# A nanobody against a rhodanese-like protein, mutant by mutant

Let's begin with the surface that the nanobody covered. On our target, a rhodanese-like domain-containing protein from Formosa, it took in a helix bearing lysines and leucines, the neighboring strand, and parts of nearby helices.

The target sequence: MGLLDFLFRKQKRDIEHFKSKGAIILDVRTPKEYKKDHIIGSENVPIDQLQQKKSTLKKAQKPFIVCCASGVRSAKAVKFLLLNGIEATNGGSYKSLKKIL

The starting nanobody: QVQLVESGGGLVQAGDSLRLSCAASGLTLSDYDPGWFRQAPGREREFVASIDNSGSTLYGTDSVKGRFAISRDNAKNTMYLQMNSLKPEDTAVYYCAAIRLISSPSLLIYWGQGTQVTVSS

The two are predicted to dock like this:
């Protein structure tokens, strides 16, 4: 079993665990990107608006599965959420995440 | 043993500046993201700022962004928080932190002991 297979299986396990806890899918792409295509039922909070939306996200009292186009913005968003006491996991690109939901 | 020791706290007037320092030992700070948190009496500890190895910063609220600046000096194994235009609502115990994302959704955080900052009007 290679390192990439281990990391993929861990990511999938974490996403499944978050789903079982009622996690919200949070898409941190731009509104323009989100409008063109997105996971049905997901919420869009562009990464540059996370600071302003922190209170709203915290009030949801639910974990988040965060996605973006490639995984780069979602990784940064997860770090911000975790530093602010908001439970989150990196779902990577929304296209890959869509396949395993 | 990992130790983070804050210094530079104290009593200041509204509008003043203050620079906090945090010296790390038992770890190599360049392997971590420096961070600062604060806790006012009766409130939850809140995130203030962090900086990664690329120099990318995160700030906890708009009210500190633009007034506070986080930095690091890896050669001195030290992190800093420059606090400008201080307000009474900035009064808190400030904690430095060495942060690493070990596995989403988990963070590894080493904490300092805290230094008091009091801003009088």
């Amino acid at each position: 079993m290679g390192l990439l297979d281990f990391l993929f299986r861990k990511q999938k396990r974490d996403i499944e665990h978050f789903k079982s806890k009622g996690a919200i899918i949070l898409d941190v792409r731009t509104p323009k990107e989100y409008k063109k295509d997105h996971i049905i039922g997901s919420e869009n909070v562009p990464i540059d608006q996370l600071q302003q939306k922190k209170s709203t996200l915290k009030k949801a009292q639910k974990p988040f599965i965060v996605c973006c186009a490639s995984g780069v913005r979602s990784a940064k968003a997860v770090k911000f959420l975790l530093l602010n006491g908001i439970e989150a996991t990196n779902g990577g690109s929304y296209k890959s995440l869509k396949k395993i939901l | 043993q990992v130790q983070l020791v804050e210094s530079g706290g104290g009593l200041v007037q509204a509008g003043d500046s203050l620079r906090l320092s945090c010296a790390a030992s038992g770890l190599t700070l360049s392997d971590y993201d420096p961070g600062w948190f604060r806790q006012a009496p009766g409130r939850e500890r809140e995130f203030v700022a962090s900086i990664d190895n690329s120099g990318s910063t995160l700030y906890g609220t708009d009210s500190v962004k633009g007034r506070f600046a986080i930095s690091r000096d890896n050669a001195k194994n030290t992190m800093y928080l420059q606090m400008n235009s201080l307000k009474p609502e900035d009064t808190a115990v400030y904690y430095c932190a060495a942060i690493r994302l070990i596995s989403s959704p988990s963070l590894l955080i080493y904490w300092g002991q805290g230094t008091q900052v009091t801003v009088s009007s």

Every structure and binding outcome here was computed, and none was measured. Numbering runs sequentially along each chain, without an antibody scheme.

The binder used its framework and all three binding loops, CDR1, CDR2 and CDR3. Each mutant was made from, and compared with, the best design so far, which I'll call the baseline.

## S56R, S103W and S104V

Ser56 in CDR2 hydrogen-bonded to target Lys76. In CDR3, Ser103 bonded to target Lys10, and Ser104 to target Lys10, Thr89 and Asn90. In this variant, the predicted interaction was greatly weakened. No reliable pose emerged. Replacing small polar residues with bulkier ones plausibly broke those bonds, though no single mutation could be blamed.

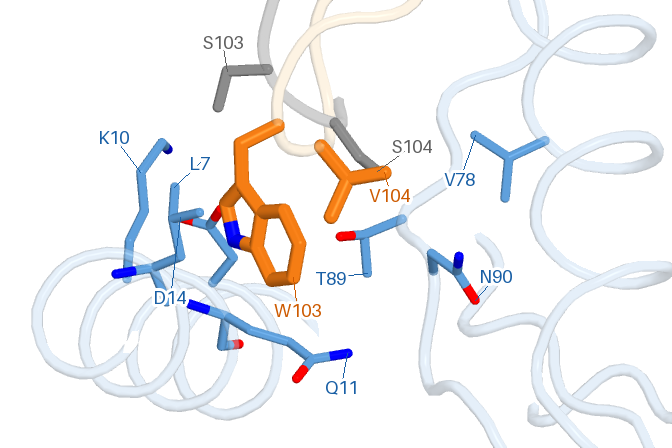
S104V and S103W near target Lys10, Thr89 and Asn90, with old side chains gray, new ones orange and target residues blue. Here and below, any dashes link polar atoms that lie close in one sampled model; some don't hold up in repeat predictions, and the text doesn't count them.

## Y59H, L101K and S104I

Tyr59 in CDR2 grazed target Gln51 and Phe80, Leu101 in CDR3 grazed target Leu82, and binder Ser104 held its hydrogen bonds. For the binder carrying these mutations, the modelled association was disfavored relative to the baseline. Ile104 rested against target Asp14 and Thr89 without the serine's bonds, binder Ser103 released target Lys10, and Lys101 found no stable partner. The lost bonds may have been the cost.

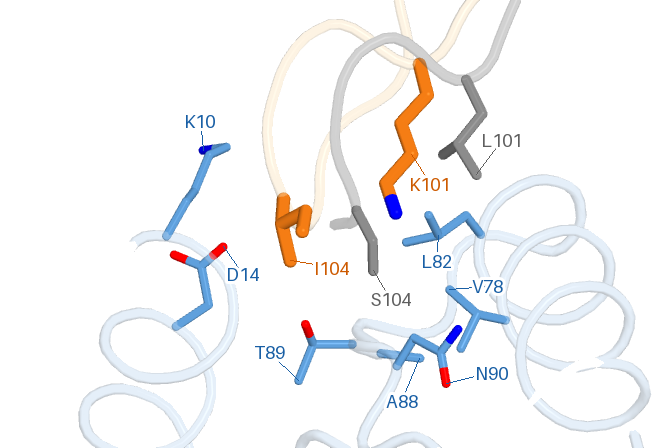
S104I and L101K near target Asp14, Leu82 and Thr89.

## T57I

Thr57 in CDR2 only brushed target Lys76. Honestly, the T57I mutant looked like a wash in the prediction. The isoleucine made no lasting contact, suggesting that this position contributed little.

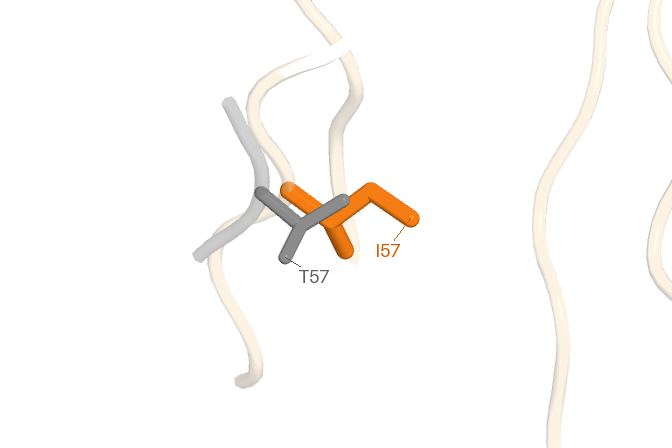
T57I, with no target residue close enough to draw.

## T57I, L101M and L107I

Binder Thr57 and Leu101 skimmed target Lys76 and Leu82, respectively, while Leu107 in CDR3 lay against target Leu82 and Leu83. With these mutations made, the binder was expected to bind better, and all three entered the baseline.

Met101 packed against target Lys79 and Leu82, and Ile107 kept both leucine contacts, although binder Ser56 lost its hydrogen bond. Flexible methionine may have fitted the helix more closely, but its effect was not isolated.

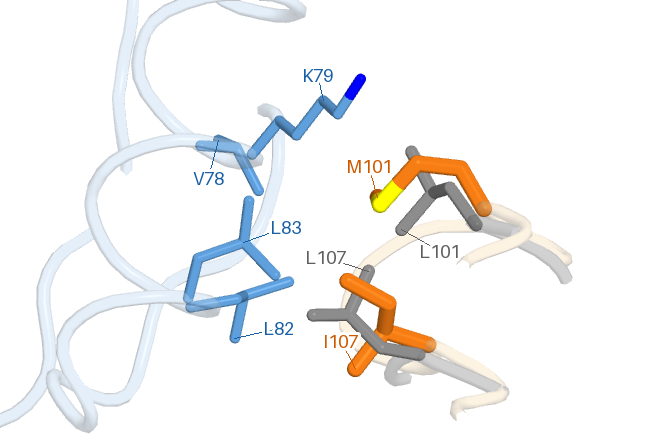
L107I and L101M near target Lys79, Leu82 and Leu83.

## I109V

Ile109 in CDR3 lightly touched target Leu83. Against the baseline, I109V likely lost on predicted binding. Valine, a carbon shorter, made no steady contact, so even this marginal hydrophobic touch may have mattered.

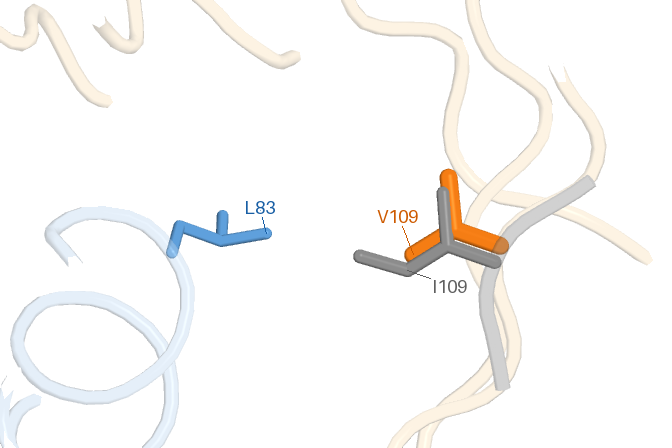
I109V beside target Leu83.

## S104Y

Binder Ser104 hydrogen-bonded to target Thr89 and the Asn90 backbone, and through its own backbone to target Lys10. In the S104Y variant, the computed interaction was weakened. Tyrosine kept the Lys10 bond and leaned on target Val78 and Asn90, but the strand bonds vanished, as did binder Ser103's bond. Added packing apparently could not replace them.

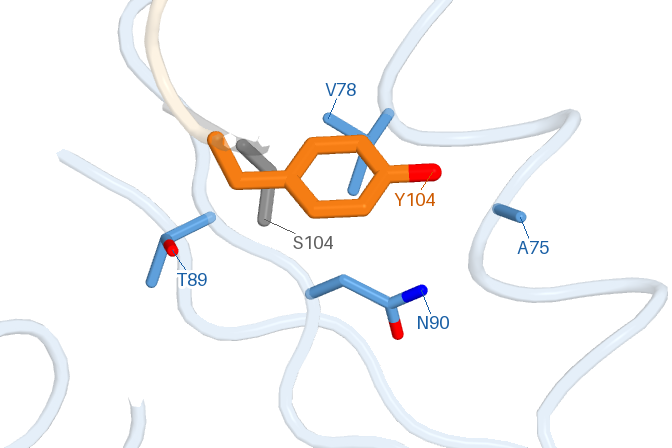
S104Y near target Val78, Thr89 and Asn90.

## D33R, P105T and I107L

Asp33 in CDR1 formed a salt bridge with target Lys79. In CDR3, Pro105 sat against target Asp14, Phe18 and Thr89, and Ile107 against target Leu82 and Leu83. For this mutant, the predicted association was strongly disfavored relative to the baseline. It had no dependable pose. The charge reversal was a natural suspect, but this mutant could not separate the three changes.

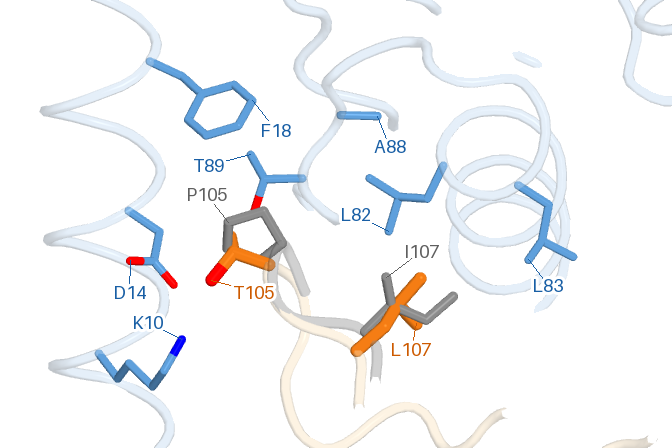
P105T and I107L laid onto the earlier pose, near target Phe18, Leu82 and Leu83.

## M101R, S104G and P105N

Within CDR3, Met101 touched target Lys79 and Leu82, Ser104 bonded to the target strand, and Pro105 touched target Asp14, Phe18 and Thr89. Honestly, this mutant looked like a step backward in the model. Arg101 traded its packing for a bond to the backbone of target Ala75, Gly104 kept only glancing contacts, and Asn105 lay against target Phe18 and Thr89. Losing the methionine's packing or the serine's bonds could explain it.

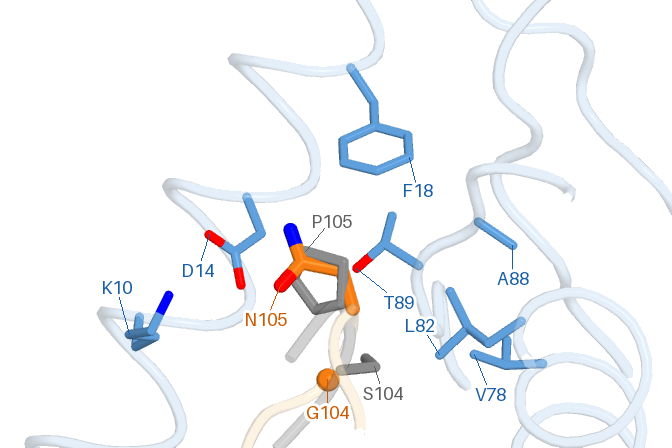
P105N and S104G near target Asp14, Phe18 and Thr89.

## D33R

Here binder Asp33, the salt-bridge partner of target Lys79, changed alone. With D33R made, the binder was predicted to bind far worse. No convincing pose remained, probably because arginine put a positive charge opposite the lysine. This mutation alone could thus account for the earlier loss with P105T and I107L.

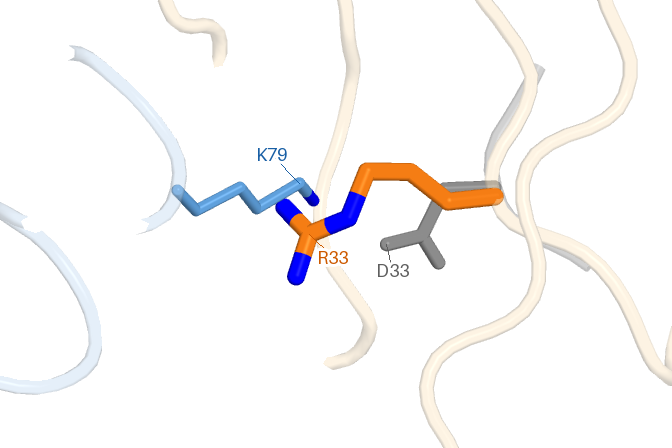
D33R laid onto the earlier pose, beside target Lys79.

## Y59F

Binder Tyr59 sat at the fringe of target Gln51 and Phe80. Against the baseline, Y59F likely tied on computed binding, and it was not kept. Phe59 hydrogen-bonded to target Gln51 through its backbone, and the tyrosine hydroxyl seemed dispensable.

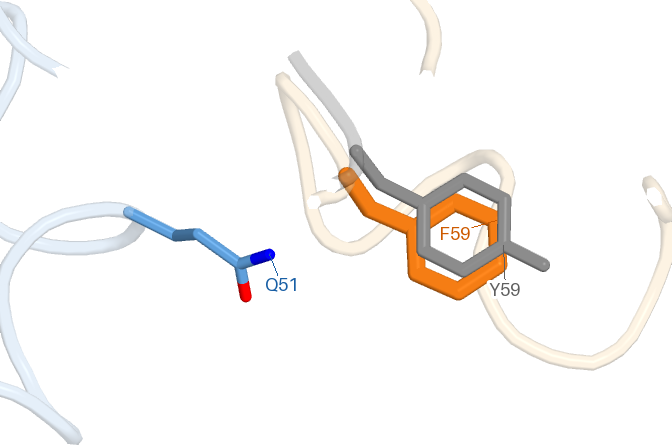
Y59F beside target Gln51.

## Y59K

The same tyrosine, grazing target Gln51 and Phe80, now became lysine. In the Y59K variant, the modelled interaction was severely weakened. The binder could not be placed with confidence. Such light contacts did not explain so large a loss, though a positive charge may have been unwelcome near this lysine-rich surface.

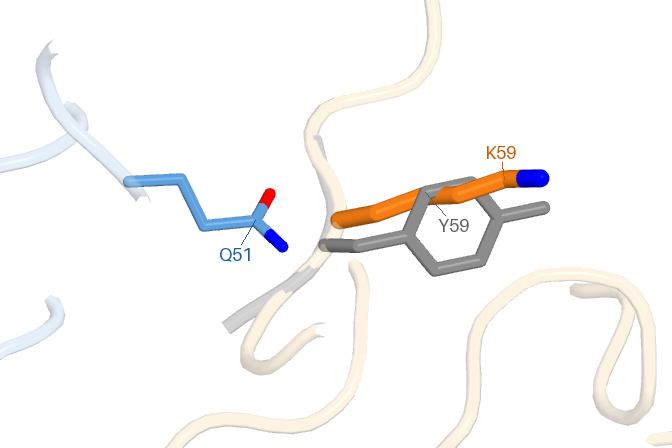
Y59K laid onto the earlier pose, beside target Gln51.

## S50G, Y59L and S104T

Ser50 in CDR2 brushed target Lys79 and Leu83, binder Tyr59 brushed target Gln51 and Phe80, and binder Ser104 bonded to the strand. For the binder carrying all three mutations, the computed association was heavily disfavored. There was no trustworthy pose to inspect. Glycine might have loosened CDR2, or threonine's extra methyl might have crowded the strand, but the cause stayed unresolved.

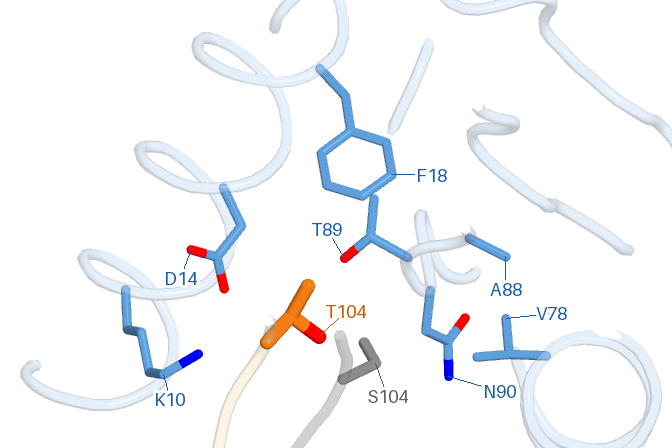
S104T laid onto the earlier pose, near target Asp14, Thr89 and Asn90.

## I107Q

Binder Ile107 covered target Leu82 and Leu83. Honestly, the I107Q mutant looked like a big step backward in the prediction. Glutamine still met Leu82 but lost Leu83. A polar amide was presumably a poor partner for this greasy patch.

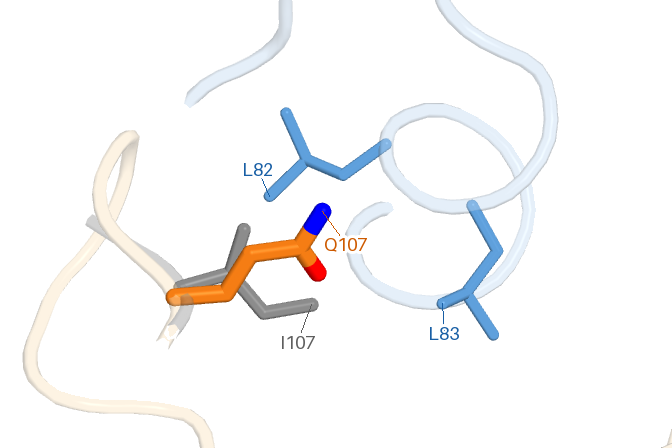
I107Q beside target Leu82 and Leu83.

## S50Y

Binder Ser50 only just reached target Lys79 and Leu83. With S50Y made, the binder was expected to bind worse. Yet tyrosine packed against both residues and hydrogen-bonded to the lysine. Binder Leu58, meanwhile, lost target Lys79 and gained target Phe80, so the ring may have won its contacts by disturbing its neighbors.

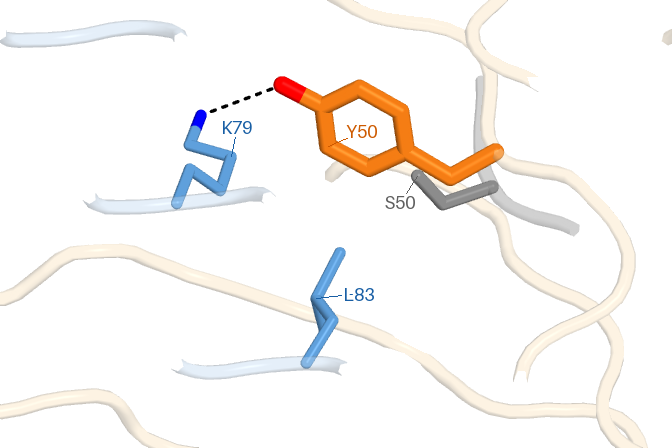
S50Y beside target Lys79 and Leu83.

## P105N

Binder Pro105 rested on target Asp14, Phe18 and Thr89, with no way to donate a hydrogen bond. Against the baseline, P105N likely won on predicted binding, and it was carried forward.

Asparagine kept the packing on target Phe18 and Thr89 and added hydrogen bonds to target Asp14 and Thr89. Binder Ser104 gained a backbone-to-backbone bond with target Asn90, and binder Ser56 regained target Lys76, while the loop's bonds to target Lys10 disappeared. The richer polar network probably outweighed that loss. In hindsight, M101R, S104G or both had probably masked this benefit.

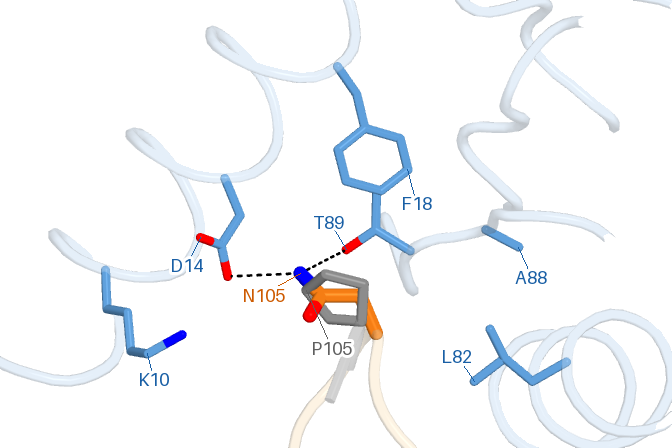
P105N near target Asp14, Phe18 and Thr89.

## M101L, N105S and I109V

In CDR3, Met101 lay against target Lys79 and Leu82, Asn105 bonded to target Asp14 and Thr89, and Ile109 grazed target Leu83. In this variant, the predicted interaction was weakened. Leu101 kept only the lysine contact, Ser105 packed without hydrogen bonding, and Val109 had no steady partner. Each shorter side chain may have contributed, and I109V had already hurt on its own.

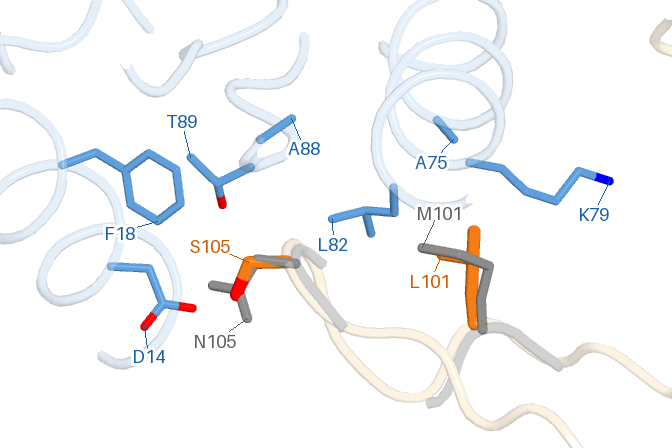
N105S and M101L near target Asp14, Lys79, Leu82 and Thr89.

## S50T, S56G and Y59T

In CDR2, Ser50 skimmed target Lys79 and Leu83, Ser56 bonded to target Lys76, and Tyr59 skimmed target Gln51 and Phe80. For the binder carrying these mutations, the modelled association was on par with the baseline, which stayed unchanged. Thr50 packed against target Leu83, Gly56 lost the bond, and Thr59 kept the light contacts. The effects may have been small, or may have cancelled.

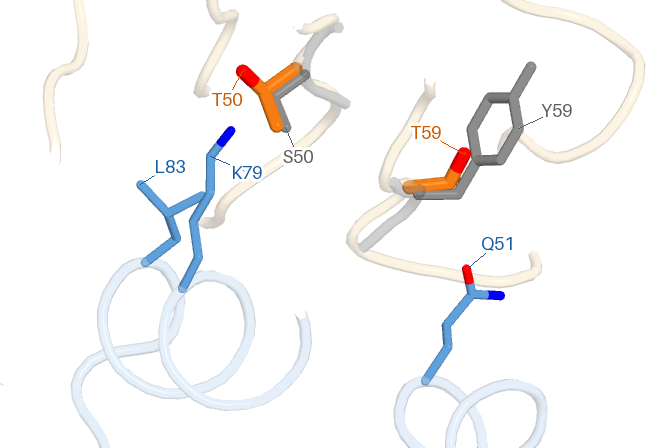
S50T and Y59T near target Gln51, Lys79 and Leu83.

## S50W

Binder Ser50, lightly touching target Lys79 and Leu83, became tryptophan. With that mutation made, the binder was predicted to bind far worse. Trp50 pressed against both residues, but binder Asp33 and Leu58 lost their packing on the lysine, and binder Asn105 lost its bond to target Thr89. As with tyrosine, crowding seemed the likely cause.

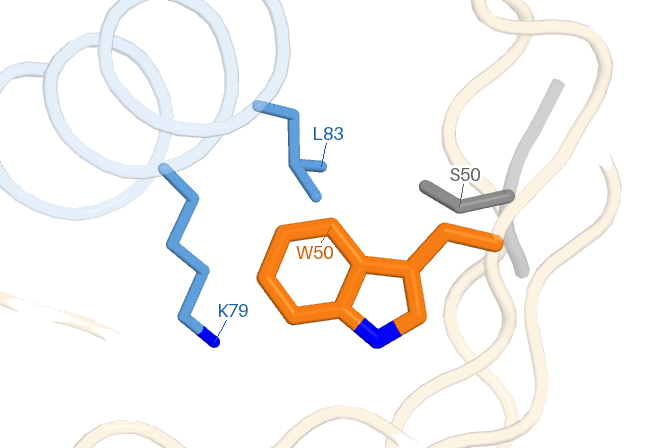
S50W beside target Lys79 and Leu83.

## T57I, L101M, P105N and L107I together

The best design carried these four mutations, and its predicted binding was far better than that of the starting nanobody, with a confidently modelled interface.

The final sequence: QVQLVESGGGLVQAGDSLRLSCAASGLTLSDYDPGWFRQAPGREREFVASIDNSGSILYGTDSVKGRFAISRDNAKNTMYLQMNSLKPEDTAVYYCAAIRMISSNSILIYWGQGTQVTVSS

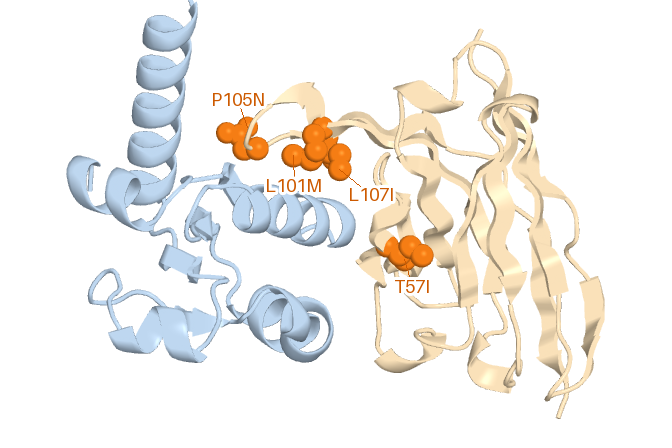
The final complex, with the target pale blue, the binder pale orange and the side chains changed from the start as orange spheres.

So what did this target want? Along its helix, the predictions favored an acidic residue at binder position 33, facing target Lys79, and hydrophobic cover for target Leu82 and Leu83. That cover came from binder Met101 and Ile107, helped by Ile109 and the unmutated Phe47 and Ile99. At the strand, they favored compact hydrogen-bonding side chains, binder Ser104 and Asn105, which together engaged target Asp14, Thr89 and Asn90.

The binder's edges were more forgiving: position 57 accepted threonine or isoleucine, and position 59 accepted phenylalanine or, alongside other mutations, threonine. The predictions argued against positive charge at 33 or 59, large rings at 50, a polar amide at 107, shortening 109, and giving up the serine at 104.